A glutamate at the end of a helix, with both its carboxylate and its backbone available for hydrogen bonding, marked the site on this target, a helix-turn-helix protein from Rahnella (possibly just one domain of it). The binder was a 120-residue nanobody. All structures and binding effects here were model predictions and should not be taken as experimental findings.

Target sequence: MTPSSVETFLSQLSENERRLFIERLSAVQRLPFEPSGLTPLIIQKMKQQNITYQEMALQIGVSLSTFKRIVADPAGSKTINLNALLKELGINVWLEK

Starting nanobody: QVQLQESGGGLVQAGGSLRLSCAASGSSLSGFSVGWYRQAPGKQRELVAHSRSDGVTFYADSVKGRFTISRDNAKNTVYLQMNSLKPEDTAVYYCNARKAYYYGGADDYWGQGTQVTVSS

The two are predicted to dock like this:
């Protein structure tokens, strides 16, 4: 498919169809869930979204010191806190079978 | 696109109350996290009240028990009820709406701010 053909295809999609297309392409870019390796991704997403540690801590309902511990050791954190953090950053976790 | 418009700021005596409103247009705030920030001259902005998209709310220690964030989905409006106001609450208050998407990226919208001045 040439770049011109891709542009033509995309221009013919409705807004809903475009969202569905993006959703299916995004599903191909999955990473294995490795909690011990989440720290760089969390930091990257916070920088991209311009959110400070203090702001994110409040947004997920934990103290700043608790938030620092979550970022330093996501695998050792409570699941409810890690889930809230990932959801606020737009990091989706899926189960496959 | 979402456009946010704050209102309800003004001058109030210490101990008084104000209710700030943040009216959204262009799209529904459904699915957004919303928050109120404040910034006094020469200081960094401070998130004082947050409402997650699931409706759970959190507050900075400096305002806990005095401020209440709420939503009216029918009016597409977010409120900040501010009671027992102190001179230290004097600032420009900004409304923020944010939504992170599963495919990456985030929408992040800010209002223009409304001045709150608390006299002693």
């Amino acid at each position: 498919m040439t770049p011109s053909s891709v542009e033509t295809f995309l221009s013919q999609l409705s807004e809903n169809e475009r969202r569905l297309f993006i959703e299916r392409l995004s599903a191909v870019q999955r990473l294995p869930f490795e909690p011990s390796g989440l720290t760089p991704l969390i930091i990257q997403k916070m920088k991209q979204q311009n959110i400070t540690y203090q702001e994110m801590a409040l947004q997920i309902g934990v103290s700043l010191s608790t938030f620092k511990r979550i970022v330093a050791d996501p695998a050792g954190s409570k699941t409810i806190n890690l889930n809230a953090l990932l959801k606020e950053l737009g990091i989706n976790v899926w189960l496959e079978k | 696109q979402v456009q946010l418009q704050e209102s309800g700021g003004g001058l109030v005596q210490a101990g008084g109350s104000l209710r700030l409103s943040c009216a959204a247009s262009g799209s529904s705030l459904s699915g957004f996290s919303v928050g109120w920030y404040r910034q006094a001259p020469g200081k960094q902005r401070e998130l004082v009240a947050h409402s997650r998209s699931d409706g759970v709310t959190f507050y900075a220690d400096s305002v806990k028990g005095r401020f209440t964030i709420s939503r009216d989905n029918a009016k597409n409006t977010v409120y900040l009820q501010m009671n027992s106001l102190k001179p230290e609450d004097t600032a420009v208050y900004y409304c923020n709406a944010r939504k992170a998407y599963y495919y990456g990226g985030a929408d992040d919208y800010w209002g223009q701010g409304t001045q709150v001045t608390v006299s002693s």

Numbering ran sequentially along each chain, not by an antibody scheme. That glutamate, target Glu88, hydrogen-bonded to binder Ser33 through its side chain and to binder Arg98 through its backbone. The nanobody's framework residues Tyr37, Arg45 and Leu47 met target Glu55, while His50 and Phe58 in CDR2 lay against target Gln59. Every mutation was in the nanobody, and each candidate was built on and compared with the incumbent, the best design so far.

The candidate bearing Tyr59Phe in CDR2 and Tyr102Arg in CDR3 was predicted to perform about like the incumbent, which was retained. Position 59 only grazed target Leu58, with or without its hydroxyl. Arg102 kept the tyrosine's packing against target Asn92 but brought a positive charge near target Arg30, with no clear net penalty.

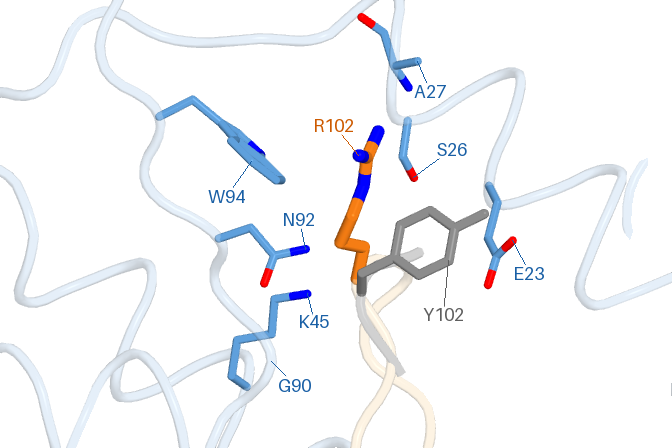
Tyr102Arg near target Gly90, Asn92 and Trp94, with the old side chain gray, the new one orange and target residues blue. The close-ups each come from a single predicted structure, whose polar contacts are dashed; a bond that most other predictions lack is treated as absent in the text.

The variant with Arg98Leu and Tyr103Trp, both in CDR3, showed far poorer predicted binding and could not be placed reliably on the target. Arg98 had hydrogen-bonded to target Gln49 and the Glu88 backbone and rested on Ile51, while Tyr103 had lain against target Ile22. Leucine cannot make those side-chain hydrogen bonds, a plausible cause, though the bulkier tryptophan may have contributed.

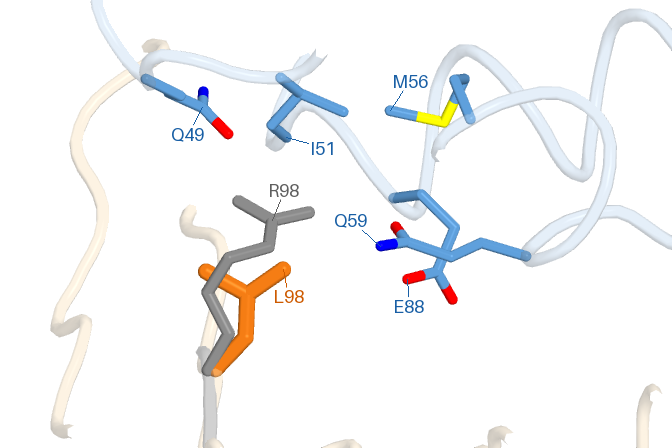
Arg98Leu laid onto the earlier pose, with target Gln49, Ile51 and Glu88.

Phe58His in CDR2 with Arg98Glu in CDR3 was predicted to strongly disfavor binding, and no trustworthy pose emerged. Phe58 had covered the target from Leu58 to Gly61, and histidine offered a smaller, more polar ring. Glu98 would have put a negative charge near target Glu88, suggesting repulsion, but the two effects were not separated.

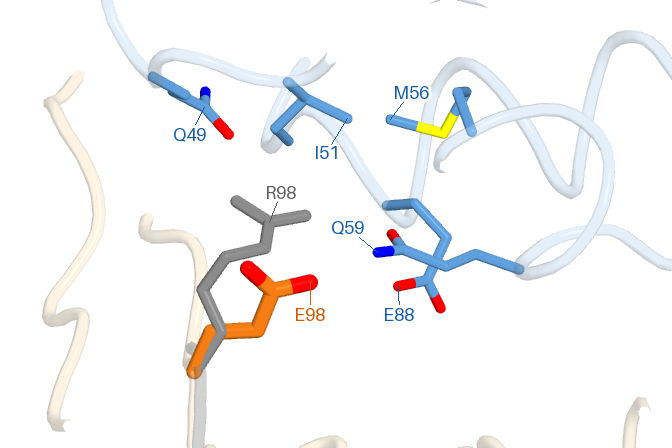
Arg98Glu laid onto the earlier pose, with target Gln49, Gln59 and Glu88.

The Tyr101Gly variant, changed in CDR3 alone, was expected to gain affinity and became the incumbent. The tyrosine had only brushed target Gly90, whereas the glycine backbone hydrogen-bonded to target Asn92. Binder His50 gained a hydrogen bond to target Glu88 and binder Tyr103 settled on target Val28, although Arg98 left target Ile51. Shedding a bulky, little-used ring may have let the loop seat differently.

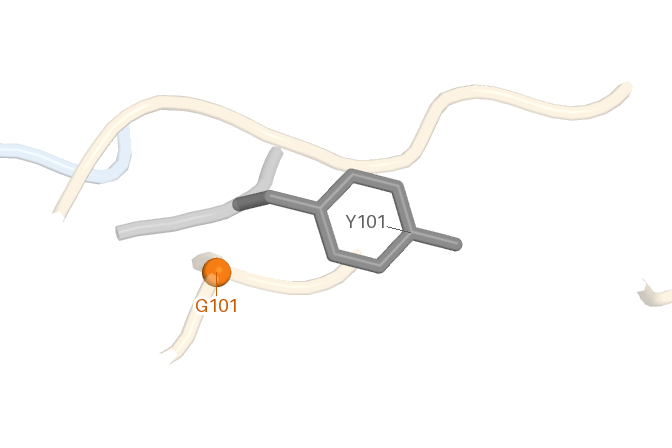
Tyr101Gly, with no target residue near enough to be drawn.

Relative to the new incumbent, Arg52Tyr in CDR2 with Tyr102Ser in CDR3 was predicted to bind far worse, and its placement was uncertain. Arg52 had lain against target Glu88, while Tyr102 now only skimmed target Asn92 and Trp94. Removing a positive charge beside the glutamate seemed the likelier cause, though it was never tested alone.

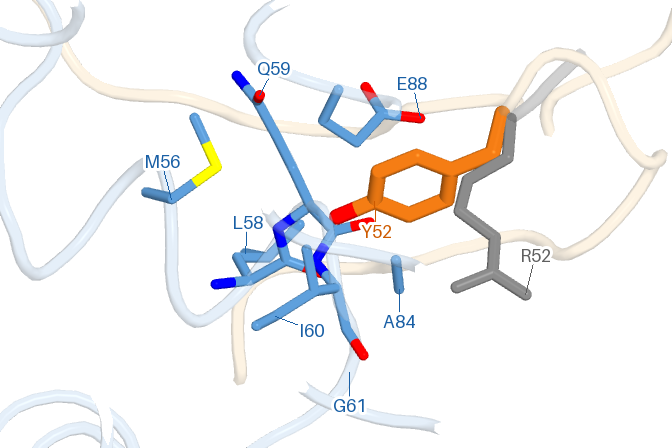
Arg52Tyr laid onto the earlier pose, with target Gln59, Ala84 and Glu88.

The candidate bearing Phe58Tyr in CDR2 and Arg98Lys in CDR3 underperformed the incumbent in the prediction. Tyr58 covered the same target stretch as phenylalanine. In the incumbent, Arg98 hydrogen-bonded to target Gln59 and the Glu88 backbone and formed a salt bridge with Glu88. Lysine kept the hydrogen bonds but not the bridge, hinting that arginine's reach and broad guanidinium mattered beyond charge, though the added hydroxyl at 58 could also have cost something.

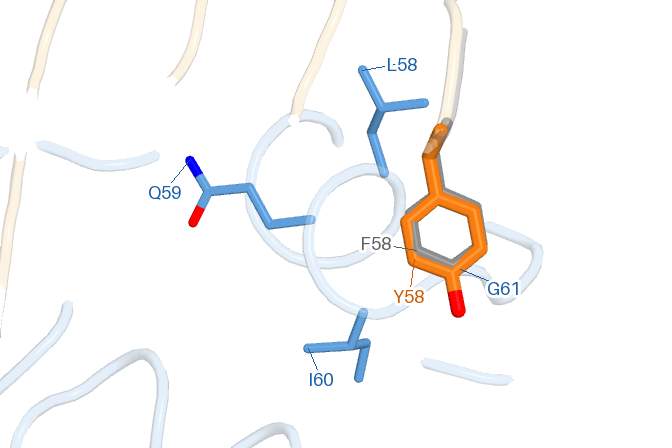
Phe58Tyr against target Leu58, Gln59, Ile60 and Gly61.

The variant pairing Phe58Tyr with Gly101Asp in CDR3 showed poorer modelled binding. The ring's contacts were again unchanged. Asp101 traded the backbone hydrogen bond to target Asn92 for a salt bridge with target Arg24. Binder Ala106 gained packing on target Gln49, but His50 lost its bond to target Glu88. A new ion pair was evidently no guarantee of a better design.

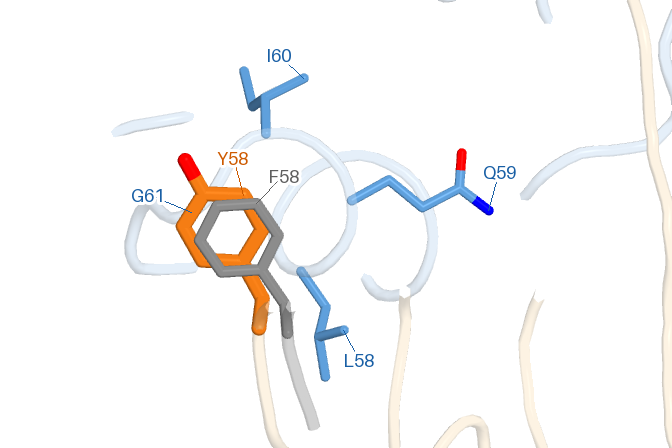
Phe58Tyr, here accompanied by Gly101Asp, beside target Leu58 through Gly61.

Ser53Arg in CDR2 with Tyr103Ile in CDR3 was predicted to disfavor binding. Position 53 stayed at the fringe of target Lys87, an unpromising neighbor for another positive charge. Ile103 gave up the ring's packing on target Val28 and merely grazed Ala27. Binder Arg98 and Ala106 picked up packing on target Ile51 and Gln49, respectively, but the hydrogen bonds from His50 to target Glu88 and from Arg98 to its backbone disappeared.

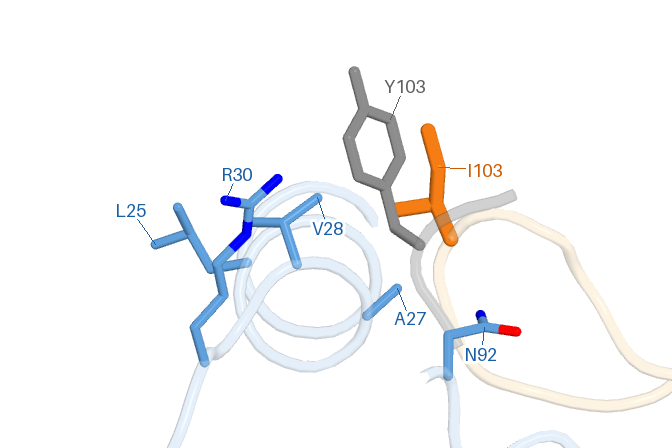
Tyr103Ile near target Ala27, Val28 and Arg30.

The variant with Ser53Asn and Phe58Tyr, both in CDR2, was expected to lose much of its affinity and had no dependable pose. Ser53 had scarcely reached target Lys87, and Tyr58 had preserved the ring's packing in earlier candidates, so the contacts did not explain so large a drop.

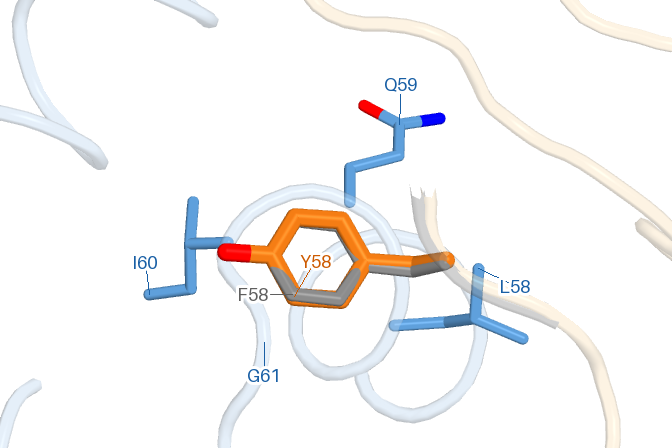
Phe58Tyr laid onto the earlier pose, with target Leu58 through Gly61.

Relative to the incumbent, Tyr59Asp in CDR2 with Gly101Leu in CDR3 was predicted to bind about the same, and neither was kept. Position 59 remained marginal to target Leu58. Leu101 lost the backbone hydrogen bond to target Asn92 and only brushed Gly90, which suggested that neither that bond nor glycine itself was essential.

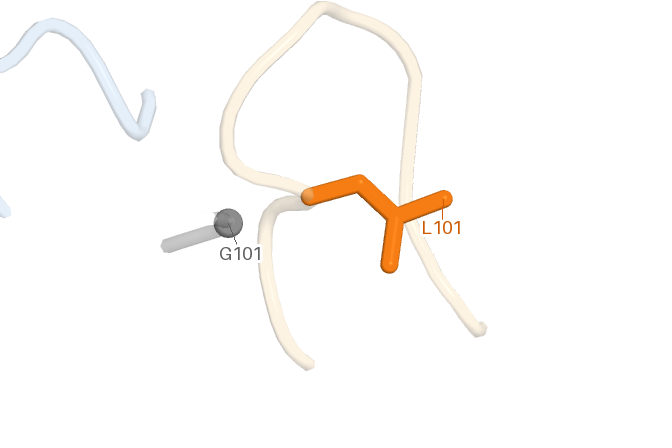
Gly101Leu, with no target residue within drawing distance.

The candidate bearing Tyr103Ala and Gly104Glu in CDR3 was computed to underperform the incumbent. Alanine made no lasting contact where the ring had rested on target Val28, and position 104 moved from the edge of target Gly90 and Asn92 to the edge of Gln48. The pose shifted, with binder Tyr37 and Arg98 losing hydrogen bonds to target Gln59, and His50 its bond to Glu88. The ring may have steadied the loop, or the glycine may have allowed its shape.

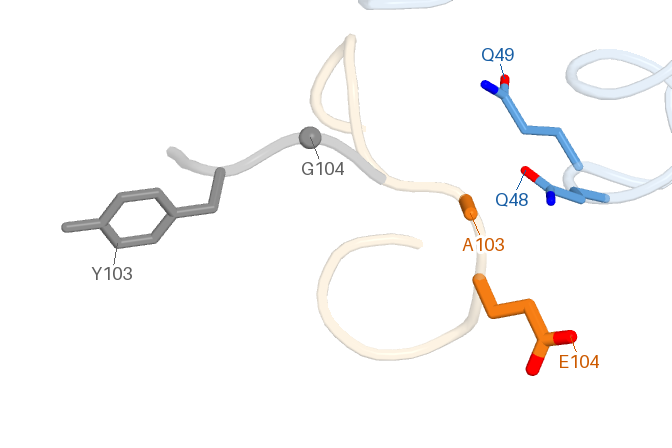
Tyr103Ala and Gly104Glu near target Gln48 and Gln49, with the old binder laid onto the new pose.

The variant with Ser33Ala in CDR1 and Gly105Pro in CDR3 showed weaker predicted binding. Alanine lacked the hydroxyl that had bonded to target Glu88. Proline, which has no amide hydrogen and restricts the chain, lost the glycine's backbone-to-backbone hydrogen bond with target Gly90 and only grazed Lys45. Either loss could have accounted for the decline.

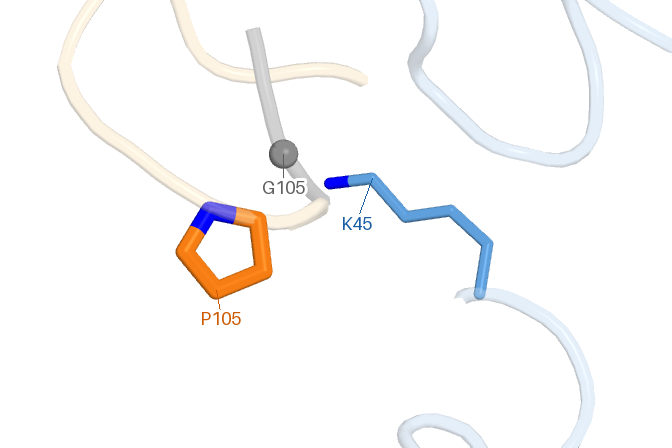
Gly105Pro near target Lys45, with the old binder laid onto the new pose.

Ser53Asp with Phe58Asn, both in CDR2, had a roughly neutral predicted influence on binding, and the incumbent stayed. Asp53 formed a salt bridge with target Lys87 but sat near the like-charged Glu88. Asn58 still packed against target Leu58 and Gly61 and added a hydrogen bond to the Gln59 backbone. Binder Ala100 and Ala106 gained packing, while Tyr37, Arg45 and His50 lost hydrogen bonds, so gains and losses may have cancelled.

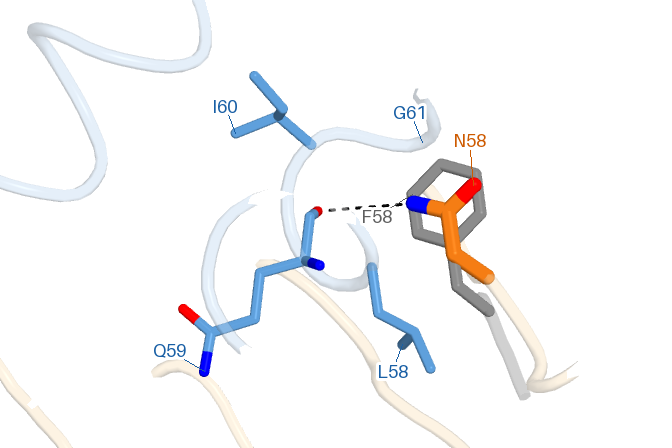
Phe58Asn beside target Leu58, Gln59, Ile60 and Gly61.

The variant with His50Gln in CDR2 and Gly101Glu in CDR3 was expected to lose affinity sharply, and the model found no reliable placement. His50 had rested on target Gln59 and bonded to Glu88, while the Gly101 backbone had bonded to target Asn92. Glutamine may have filled the histidine's place poorly, but both acids tried at 101 had now appeared in weaker candidates, so the cause stayed open.

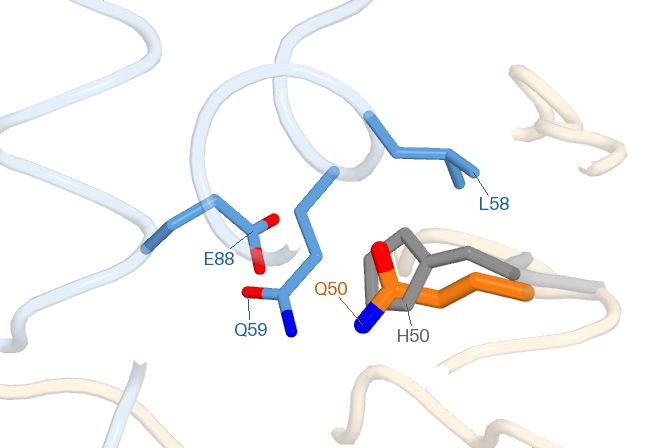
His50Gln laid onto the earlier pose, with target Leu58, Gln59 and Glu88.

Relative to the incumbent, Phe58Asn in CDR2 with Asp108Gln in CDR3 was predicted to bind better, and both were carried forward. Asn58 exchanged broad ring packing for contact with target Leu58 and a hydrogen bond to the Gln59 backbone. Asp108 had made no stable contact, whereas the longer, neutral glutamine bonded to the backbone of target Gln49, probably as a donor, a role aspartate cannot normally fill. Binder Arg98, Ala100 and Ala106 gained packing on target Ile51, Leu89 and Gln49, respectively, while Tyr37, His50 and Gly101 lost hydrogen bonds. Since Asn58 had earlier appeared in a neutral pair, its partner seemed to matter.

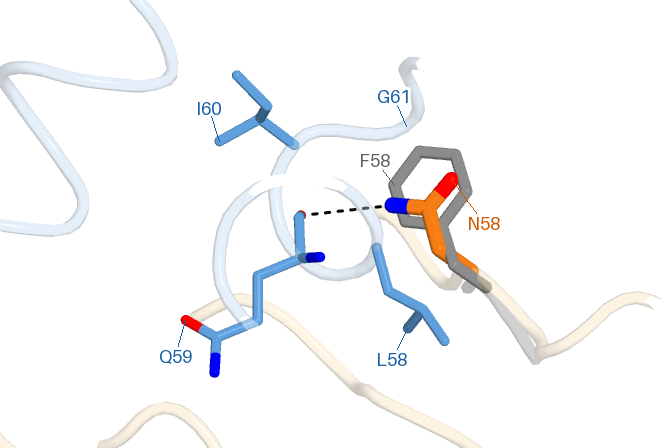
Phe58Asn, here accompanied by Asp108Gln, against target Leu58 through Gly61.

The candidate bearing Ala100Val and Asp107Gln in CDR3 was predicted to perform much like the incumbent and was set aside. Valine extended the packing from target Leu89 to Gly90, and the backbone of binder Tyr102 gained a hydrogen bond to target Asn92, without evident benefit. Unlike its neighbor at 108, glutamine at 107 found no lasting partner, nor had the aspartate.

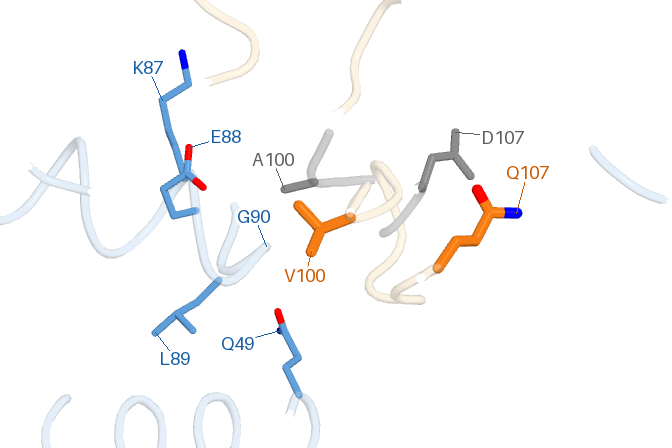
Ala100Val and Asp107Gln, with target Gln49, Leu89 and Gly90.

The variant with Ala100Thr and Ala106Pro in CDR3 showed better predicted binding and became the incumbent. Thr100 lay against target Gly90 instead of Leu89, Pro106 kept the alanine's packing on target Gln49, and binder Tyr37 regained its hydrogen bond to target Gln59. These modest changes hardly explained the gain. Proline may have stiffened the loop in a useful shape, but threonine's share was unknown.

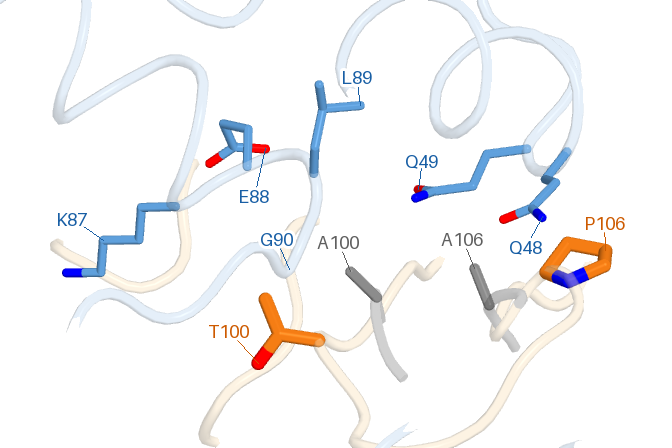
Ala100Thr and Ala106Pro, with target Gln49, Leu89 and Gly90.

Asn58Phe in CDR2 with Gln108Asp in CDR3, restoring the starting residues, was predicted to strongly disfavor binding and was not kept. Asn58 had by then been hydrogen-bonding to the backbone of target Leu58, and phenylalanine replaced that bond with packing from Leu58 to Gly61. Asp108 lost the bond to the target Gln49 backbone, and binder Arg98 also lost its bond to Gln49. The reversal supported the two amides as a pair without dividing the credit.

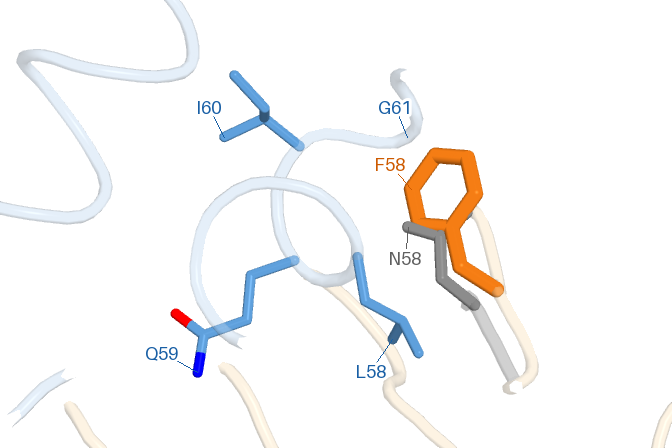
Asn58Phe against target Leu58, Gln59, Ile60 and Gly61.

The best design overall carried Phe58Asn, Ala100Thr, Tyr101Gly, Ala106Pro and Asp108Gln. It was predicted to bind far better than the starting nanobody, with a confidently modelled interface.

Final nanobody: QVQLQESGGGLVQAGGSLRLSCAASGSSLSGFSVGWYRQAPGKQRELVAHSRSDGVTNYADSVKGRFTISRDNAKNTVYLQMNSLKPEDTAVYYCNARKTGYYGGPDQYWGQGTQVTVSS

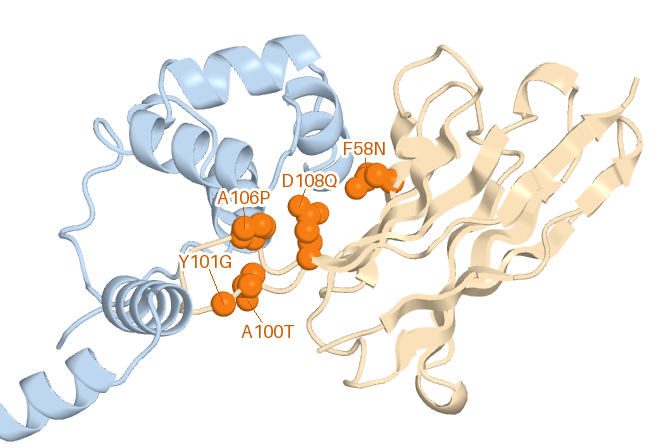
The whole final complex, with the target pale blue, the binder pale orange and the side chains that differ from the start as orange spheres.

The predictions favored a binder that surrounded target Glu88 with hydrogen-bond donors and positive charge, supplied by Ser33, His50, Arg52 and Arg98. Arg98 also tied in target Gln49, Ile51 and Gln59, and every candidate that replaced it fared worse, though always alongside another mutation. The framework's Tyr37, Arg45 and Leu47, never varied, covered target Glu55, with Arg45 providing the countercharge.

At the edges, the predictions favored neutral amides at binder 58 and 108 that could reach the target backbone at Leu58 or Gln59 and at Gln49. In CDR3 they favored glycine over tyrosine at 101, threonine at 100 paired with proline at 106, and retaining Tyr103, which finally rested on target Arg24. Binder positions 59 and 107 appeared to offer little. The changes to avoid, all judged from paired mutations, were stripping donors or positive charge from around target Glu88, tyrosine at binder 58, acids at 101, loss of the ring at 103, and replacement of the glycines at 104 and 105.